The target was a type II toxin-antitoxin system PemK/MazF family toxin from Planctomycetia.

Its sequence: MKLQRGDVVFLRFPFSDGTGSKVRPAVVVQSDRDNQRLESTIVVSITGNTRLVGKEPGHILVDVNTPEGKAAGLRFTSAVNTHGLFTLHTKLIEEHVGQLSPRLMAAVDATSKSGFVSEKTGK

The starting design, an 88-residue minibinder: QPLADLSPEERARREAENERIANRIVEQARDIPGLSPADLEELKRKALEALAKGDKEGAEQIAVRILKRRGLDEIYIRLIRKEVKRMV

Backbone model:
Amino acid sequence: MKLQRGDVVFLRFPFSDGTGSKVRPAVVVQSDRDNQRLESTIVVSITGNTRLVGKEPGHILVDVNTPEGKAAGLRFTSAVNTHGLFTLHTKLIEEHVGQLSPRLMAAVDATSKSGFVSEKTGK
Amino acid sequence: QPLADLSPEERARREAENERIANRIVEQARDIPGLSPADLEELKRKALEALAKGDKEGAEQIAVRILKRRGLDEIYIRLIRKEVKRMV
């Protein structure tokens, strides 16, 4: 299997000037159907900065001290930043390290949908 | 080749390149859990010191050492090392 929705991956994120890339963890949020038929996927970023968890609705805690967080395959407790959504070519995905639980994926979906609508209609 | 061995014009070009590379190495580490602003400052300083000597492998190894000291995932360290090798 190449990519599935909920996969936790490390990917290369190209710098804007094209002179290299930065390795980042992320979660695959594109459907399994689209992952099988497209050369691109959609991810949300993961950050080690958890200070906004509980303060901003778009930050979902992945607590590696729990079985659910351990399944994500990250060594440090992290946050999914649902405002950091990117469409990327699948060749930029370097490693699959784990999975988000259905509960965490539901939280990502609910938060992404709410934050997306609010920011797009804001003024 | 060390910066000290270069003409002023060549040194200026190399210093600008070294600054760009060091900034890119720091960007690899930015927002990694367990790294402090002081860790990023140490990383930049030591990377620039190595690059000033023409020691590209040393610049890479400083980055790896700091990441390992903070207990980063082995997969993450391996991928960052690979990216830093491409830069230097």
């Amino acid at each position: 299997m190449k990519l599935q929705r909920g996969d936790v991956v490390f990917l290369r994120f190209p710098f804007s000037d094209g002179t290299g890339s930065k390795v980042r963890p992320a979660v695959v949020v594109q459907s399994d159907r689209d992952n099988q038929r497209l050369e691109s996927t959609i991810v949300v970023s993961i950050t080690g900065n958890t200070r906004l968890v509980g303060k901003e609705p778009g930050h979902i805690l992945v607590d590696v001290n729990t079985p659910e967080g351990k399944a994500a395959g990250l060594r440090f407790t992290s946050a999914v930043n649902t405002h950091g959504l990117f469409t990327l070519h699948t060749k930029l995905i370097e490693e699959h390290v784990g999975q988000l639980s259905p509960r965490l994926m539901a939280a990502v979906d609910a938060t992404s949908k709410s934050g997306f609508v609010s920011e797009k209609t804001g003024k | 080749q060390p910066l000290a061995d270069l003409s002023p014009e060549e040194r200026a070009r190399r210093e600008a390149e070294n600054e760009r590379i060091a900034n890119r190495i720091v960007e690899q580490a930015r927002d990694i859990p367990g790294l402090s602003p002081a860790d990023l400052e140490e990383l930049k300083r030591k990377a620039l010191e190595a690059l000033a000597k023409g020691d590209k492998e040393g610049a890479e190894q400083i980055a790896v050492r700091i990441l390992k000291r903070r207990g980063l995932d082995e997969i993450y360290i391996r991928l960052i090392r690979k990216e830093v090798k491409r830069m230097v």

Every structure and effect on binding here was computed, so each is a plausible guess and none was measured.

Grafting Asp31Trp onto the starting design, our first baseline, greatly loosened its predicted grip on the target. Asp31 sat in a binder loop, where its backbone hydrogen-bonded to the backbone of the target's Gly48. With tryptophan there, the binder could not be placed reliably. A side-chain swap need not break a backbone bond, so the large ring may have crowded the loop or changed its shape.

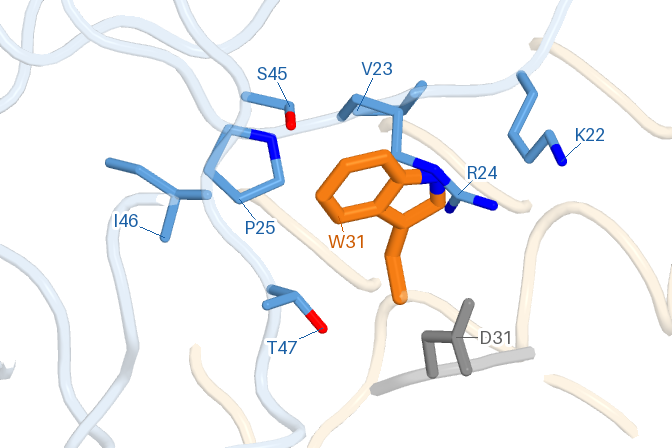
Asp31Trp overlaid on the baseline's pose near target Lys22, Val23, Arg24 and Thr47, with the old side chain gray, the new one orange and the target's residues blue. Here and below, any dashes link polar atoms that lie close in one sampled model; the text goes by what most predictions agree on, which may be fewer bonds.

The short version for Leu72Glu with Arg78Phe: likely much worse binding, by prediction. The binder's loop residue Leu72 had rested against the target's Phe76, and Arg78, in the fourth helix, had formed a salt bridge with the target's Glu95. No trustworthy complex emerged. A charge beside an aromatic ring could have hurt, as could the loss of the salt bridge, and this variant could not separate them.

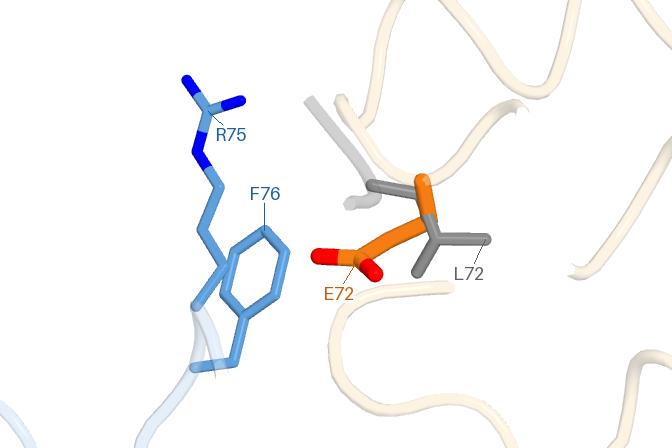
Leu72Glu overlaid on the baseline's pose, beside target Arg75 and Phe76.

Following Glu27Lys and Arg30Gln, the modelled complex was less stable. Glu27, in the binder's first helix, had lain against the target's Phe15 and paired with its Lys22, while the loop residue Arg30 only grazed the target's Arg24. The variant's position on the target was uncertain. Lysine facing lysine might repel, though either edit could have been responsible.

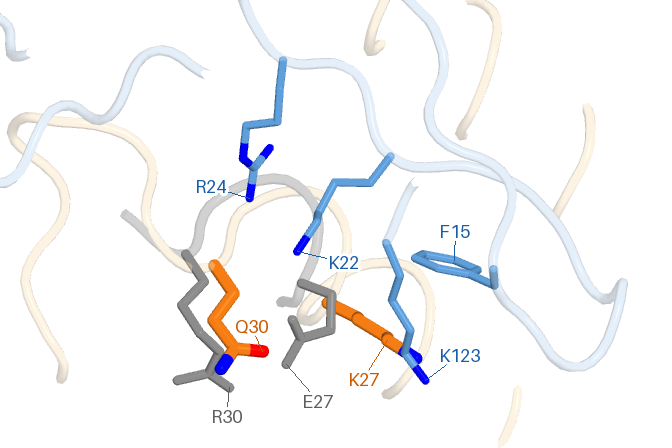
Glu27Lys and Arg30Gln, with target Phe15, Lys22 and Arg24.

The next edit, Glu83Asp, made the binder bind far worse in the prediction. From the fourth helix, Glu83 had leaned on the target's Arg12, formed a salt bridge with it and hydrogen-bonded to the target's Ser21. The aspartate variant had no dependable placement. Aspartate keeps the charge but is one carbon shorter, which suggested that reach mattered here.

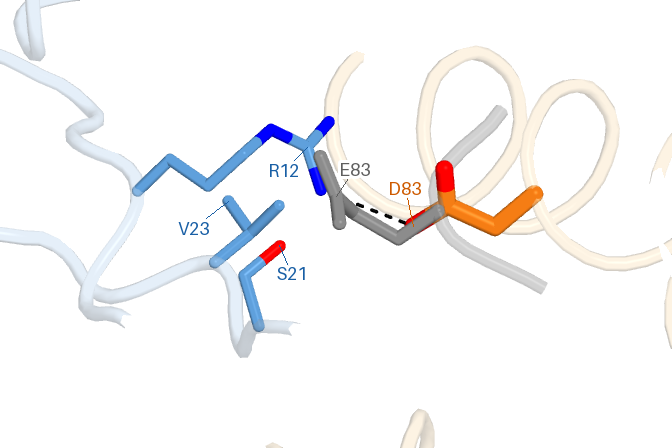
Glu83Asp, with target Arg12, Ser21 and Val23.

The thing to know about Asp31Ala is that it sharply weakened the predicted interaction. Once again the backbone bond to the target's Gly48 gave way to an unresolved complex. Alanine is small, so bulk alone could not explain both results at this position. Perhaps a short polar side chain helped hold the binder's loop in shape.

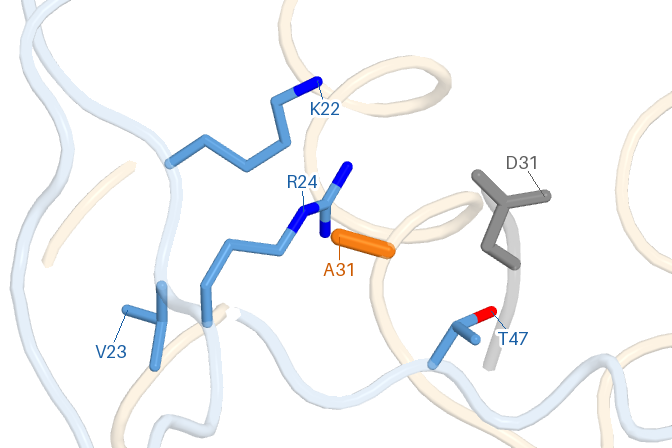
Asp31Ala overlaid on the baseline's pose, near target Lys22, Val23, Arg24 and Thr47.

Adding Leu72Gln and Ile75Thr to the baseline improved its predicted grip. Gln72 lay against the target's Phe76 as leucine had, and Thr75, in the fourth helix, kept isoleucine's contacts with the target's Phe10 and Glu95. Elsewhere, the binder's Glu27 lost its salt bridge to Lys22, and its Asp73 left the target's Arg75. These contacts did not explain the gain, although both positions evidently accepted a neutral polar side chain. This variant became the baseline.

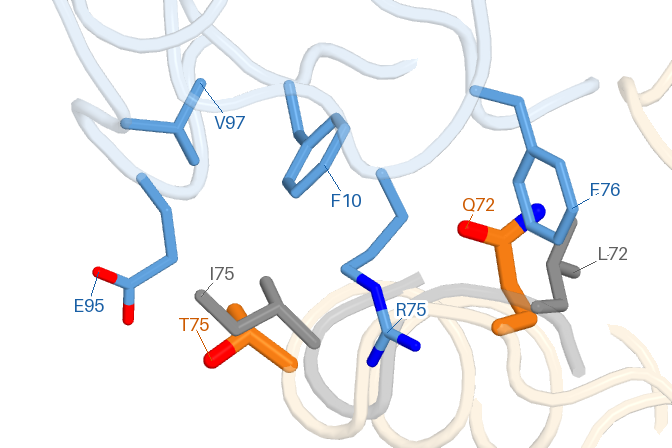
Ile75Thr and Leu72Gln, with target Phe10, Arg75, Phe76 and Glu95.

For Gln28Trp with Ala29Asp, the forecast was much worse binding. Gln28, in the first helix, had hydrogen-bonded to the backbone of the target's Ser21 and Val23, rested on Lys22, and had a backbone bond with the target's Arg24. Ala29 merely brushed that arginine. The variant found no convincing position. Tryptophan may have been too bulky against this strand, or aspartate may have unsettled the binder's helix.

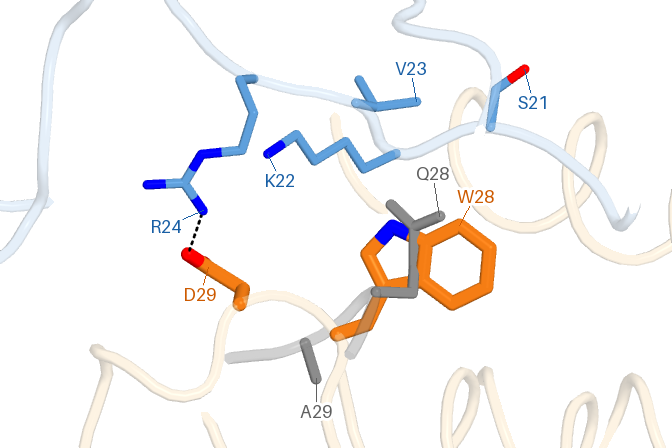
Gln28Trp and Ala29Asp, with target Ser21, Lys22, Val23 and Arg24.

After Leu79Phe, the complex was predicted to be less stable. Leu79, in the fourth helix, had nestled among the target's Phe10, Val23 and Glu94. Phenylalanine kept the latter two but lost Phe10, and the binder's Tyr76 lost its hydrogen bond to the Val23 backbone. Both side chains are hydrophobic, so the problem was probably shape, with a rigid ring fitting less well than leucine.

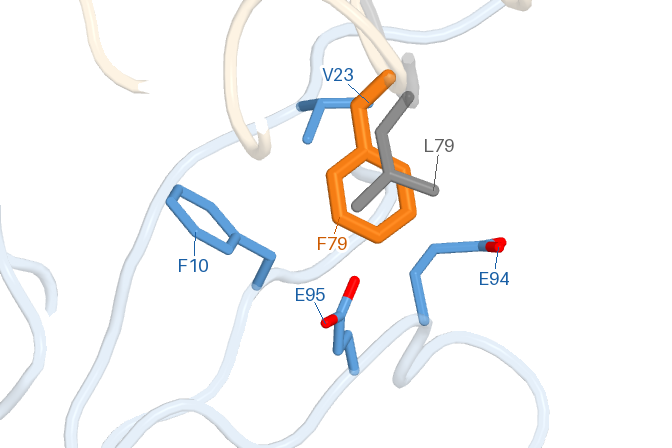
Leu79Phe, with target Phe10, Val23, Glu94 and Glu95.

With Ala29Gln and Tyr76Lys, the binder was expected to bind about as before. Position 29 still just skimmed the target's Arg24. Tyr76, in the fourth helix, had covered the target's Phe10, Val23 and Pro25 and bonded to the Val23 backbone, whereas lysine retained only Phe10. The binder's Asp31 also lost its bond to Gly48.

Possibly in compensation, the binder's Asp73 regained the target's Arg75, Lys82 paired with the target's Glu94, and Glu83 bonded to the target's Ser21 backbone. Neither edit was kept.

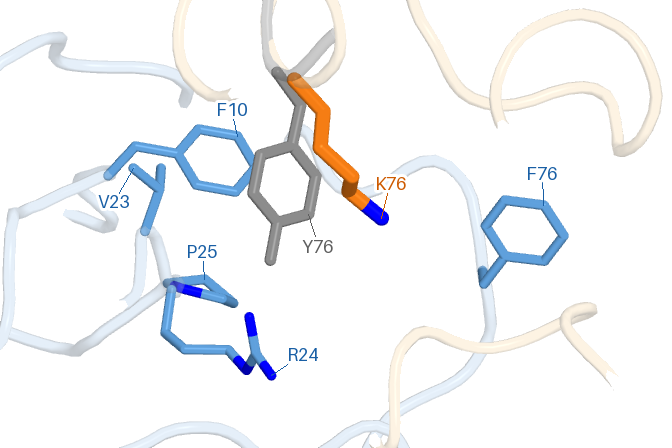
Tyr76Lys, with target Phe10, Val23 and Pro25.

Together, Asp31Asn and Tyr76Val left the predicted interaction essentially alone. Asn31 traded the Gly48 bond for contact with the target's Lys22, and Val76, like lysine, kept only the target's Phe10. The binder's Glu27 recovered its salt bridge to Lys22, and Gln28 and Pro33 settled against the target's Val23 and Pro25. Meanwhile, Glu27 and Gln28 lost their bonds to the target's Arg24, and Gln28 its bond to Ser21.

Asparagine resembles aspartate in size and polarity, which may be why it was tolerated where alanine and tryptophan were not. The baseline stayed as it was.

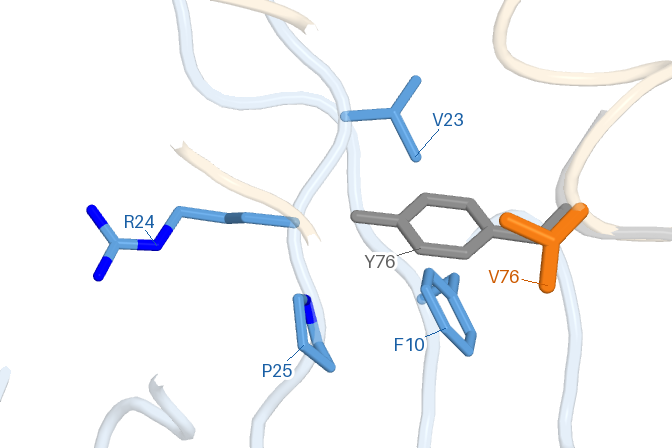
Tyr76Val, with target Phe10, Val23 and Pro25.

Putting Lys82Arg into the baseline tightened its modelled grip. Lys82, in the fourth helix, had had no lasting partner. Arginine formed a salt bridge with the target's Glu94, despite coming close to the target's positively charged Arg12. The binder's Met87 also gained contact with the target's Phe15, while Arg78 lost its bridge to Glu95. Arginine's longer reach and broad charged tip probably suited Glu94 better. This edit was carried forward.

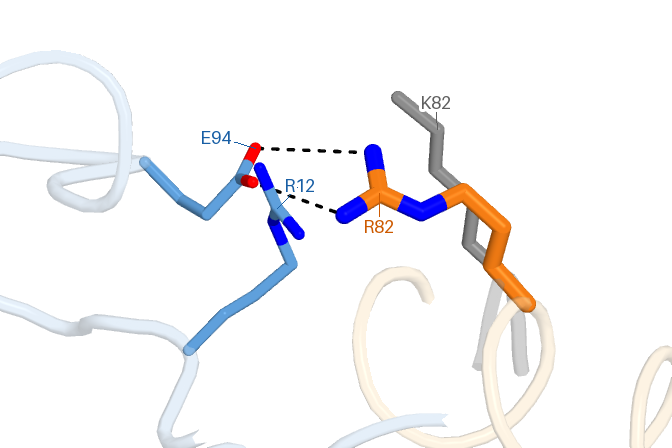
Lys82Arg, with target Arg12 and Glu94.

In brief, Arg30Gln with Arg70Glu was predicted to give worse binding. Arg30 now had a backbone hydrogen bond with the target's Arg24, whereas glutamine only brushed Lys22. Arg70, in the third helix, had grazed the target's Phe76, and glutamate made no persistent contact. New contacts from the binder's Thr75 to Phe10 and Leu79 to Glu95 were apparently not enough. Arg30Gln had now featured in two weaker variants, but never alone.

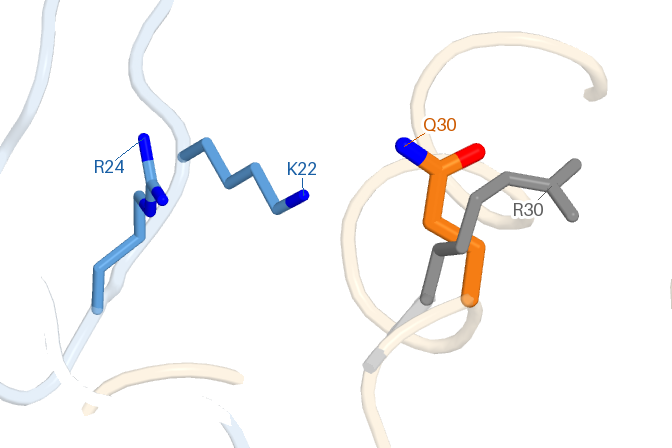
Arg30Gln, with target Lys22 and Arg24.

Following Ala29Leu and Glu74Pro, the computed complex was more stable. Leucine, like alanine, hardly reached the target's Arg24. Glu74 had had no regular partner, and proline only grazed the target's Arg75. The new packing came from the binder's Ile32 and Pro33, against the target's Arg24 and Pro25. The effect may have been indirect, with leucine supporting the nearby loop or proline steadying the start of the fourth helix. Both edits joined the baseline.

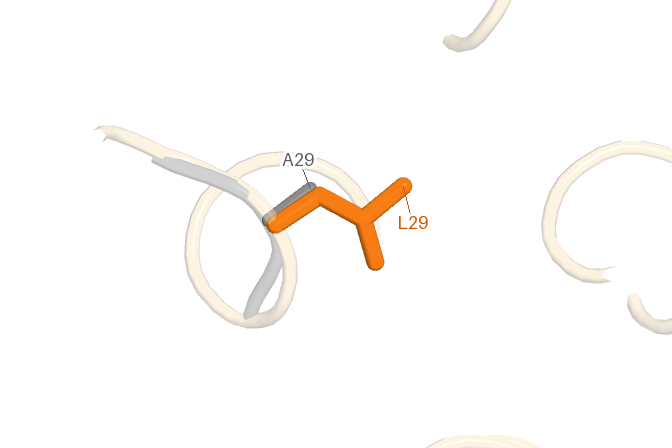
Ala29Leu, with no target residue near enough to be drawn.

Ser7Pro and Gln28Met made the binder bind about the same in the prediction. Position 7, in a loop, stayed clear of the target. Methionine gave up glutamine's bonds to the target's Ser21 and Val23, but kept the Lys22 contact and the backbone bond with Arg24, and added Phe15.

The binder's own Arg24 gained a bond to the target's Thr19 backbone, while Pro33, Glu83 and Met87 lost the target's Pro25, Ser21 and Phe15, respectively. Hydrophobic contact from a slender side chain may have replaced the polar bonds at position 28. The edits were set aside.

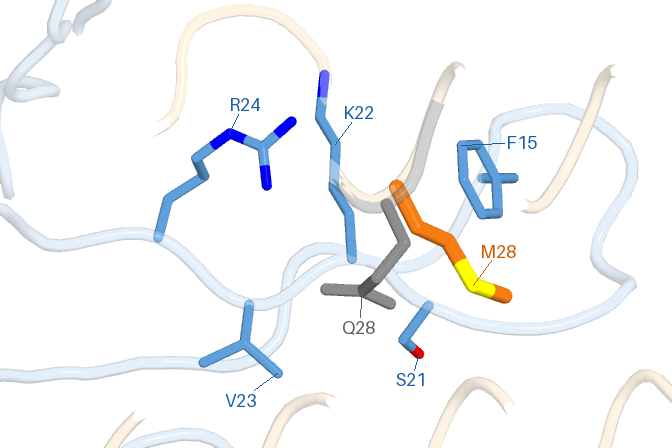
Gln28Met, with target Phe15, Ser21, Lys22, Val23 and Arg24.

What mattered about Pro74Phe was that it weakened the predicted interaction. Proline's faint touch on the target's Arg75 disappeared, and phenylalanine found no partner. Glutamate had found none either, which fitted the idea that proline helped by shaping the binder's backbone where the helix began.

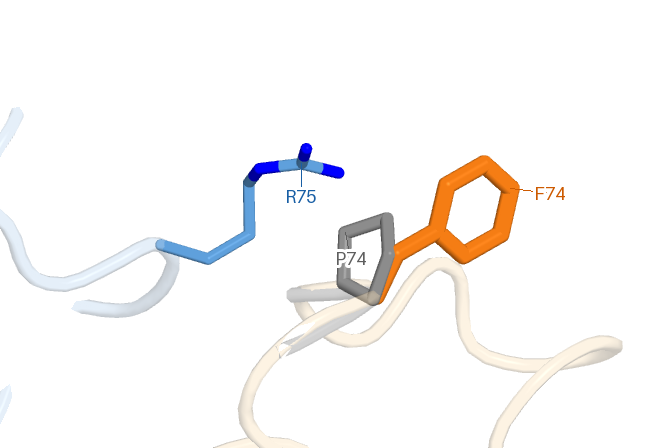
Pro74Phe, with target Arg75.

Grafting Glu83Leu onto the baseline loosened its predicted hold. Glu83 had been hydrogen-bonded to the target's Ser21, and leucine instead leaned against Lys22 and Val23. That packing apparently did not repay the lost bond. Taken with the aspartate variant, this suggested the position needed both length and a polar tip.

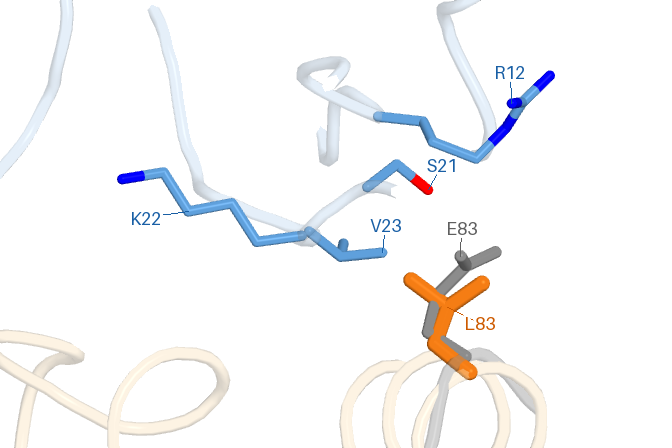
Glu83Leu, with target Arg12, Ser21, Lys22 and Val23.

The short version for Arg70Gln: worse predicted binding. Both side chains only skimmed the target's Phe76, so contacts offered no explanation. Glutamine and the earlier glutamate each removed a positive charge, which might have mattered within the binder itself.

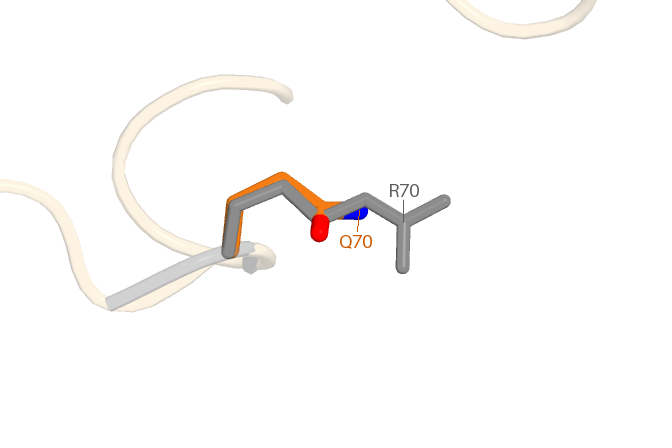
Arg70Gln, with no target residue near enough to be drawn.

The best design overall therefore carried Ala29Leu, Leu72Gln, Glu74Pro, Ile75Thr and Lys82Arg. It had a confidently modelled interface and was predicted to bind far better than the start.

Its sequence: QPLADLSPEERARREAENERIANRIVEQLRDIPGLSPADLEELKRKALEALAKGDKEGAEQIAVRILKRRGQDPTYIRLIRREVKRMV

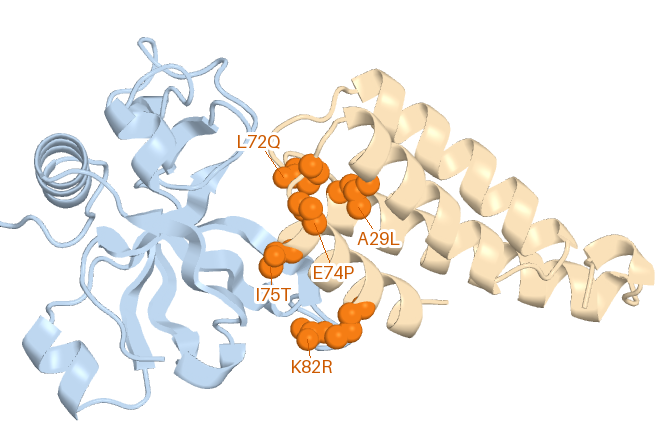
The whole final complex, with the target pale blue, the binder pale orange and the side chains that differ from the start as orange spheres.

So what did this target want? The predictions favored a binder whose first helix and following loop ran along the target's Ser21 to Pro25, with the binder's Arg24 reaching Phe15, Asp17 and Thr19, and Pro33 resting on Pro25, Gly48 and Phe76. Position 28 suited a slender side chain, glutamine or methionine, and position 31 a short polar one.

On the fourth helix, they favored leucine at 79 against the target's Phe10 and Val23, arginines at 78 and 82 facing Glu95 and Glu94, and a full-length glutamate at 83 for Ser21. Tyr76 made broad contact but proved replaceable in paired edits. Neutral polar residues served at 72 and 75, and proline at 74 and arginine at 70 were preferred despite scant contact.

The predictions argued against aromatic rings at 31, 74 and 79, alanine at 31, aspartate or leucine at 83, and glutamine at 70. Tryptophan at 28, aspartate at 29, lysine at 27, glutamine at 30, glutamate at 70 or 72 and phenylalanine at 78 were also suspect, though each was tested only alongside another edit.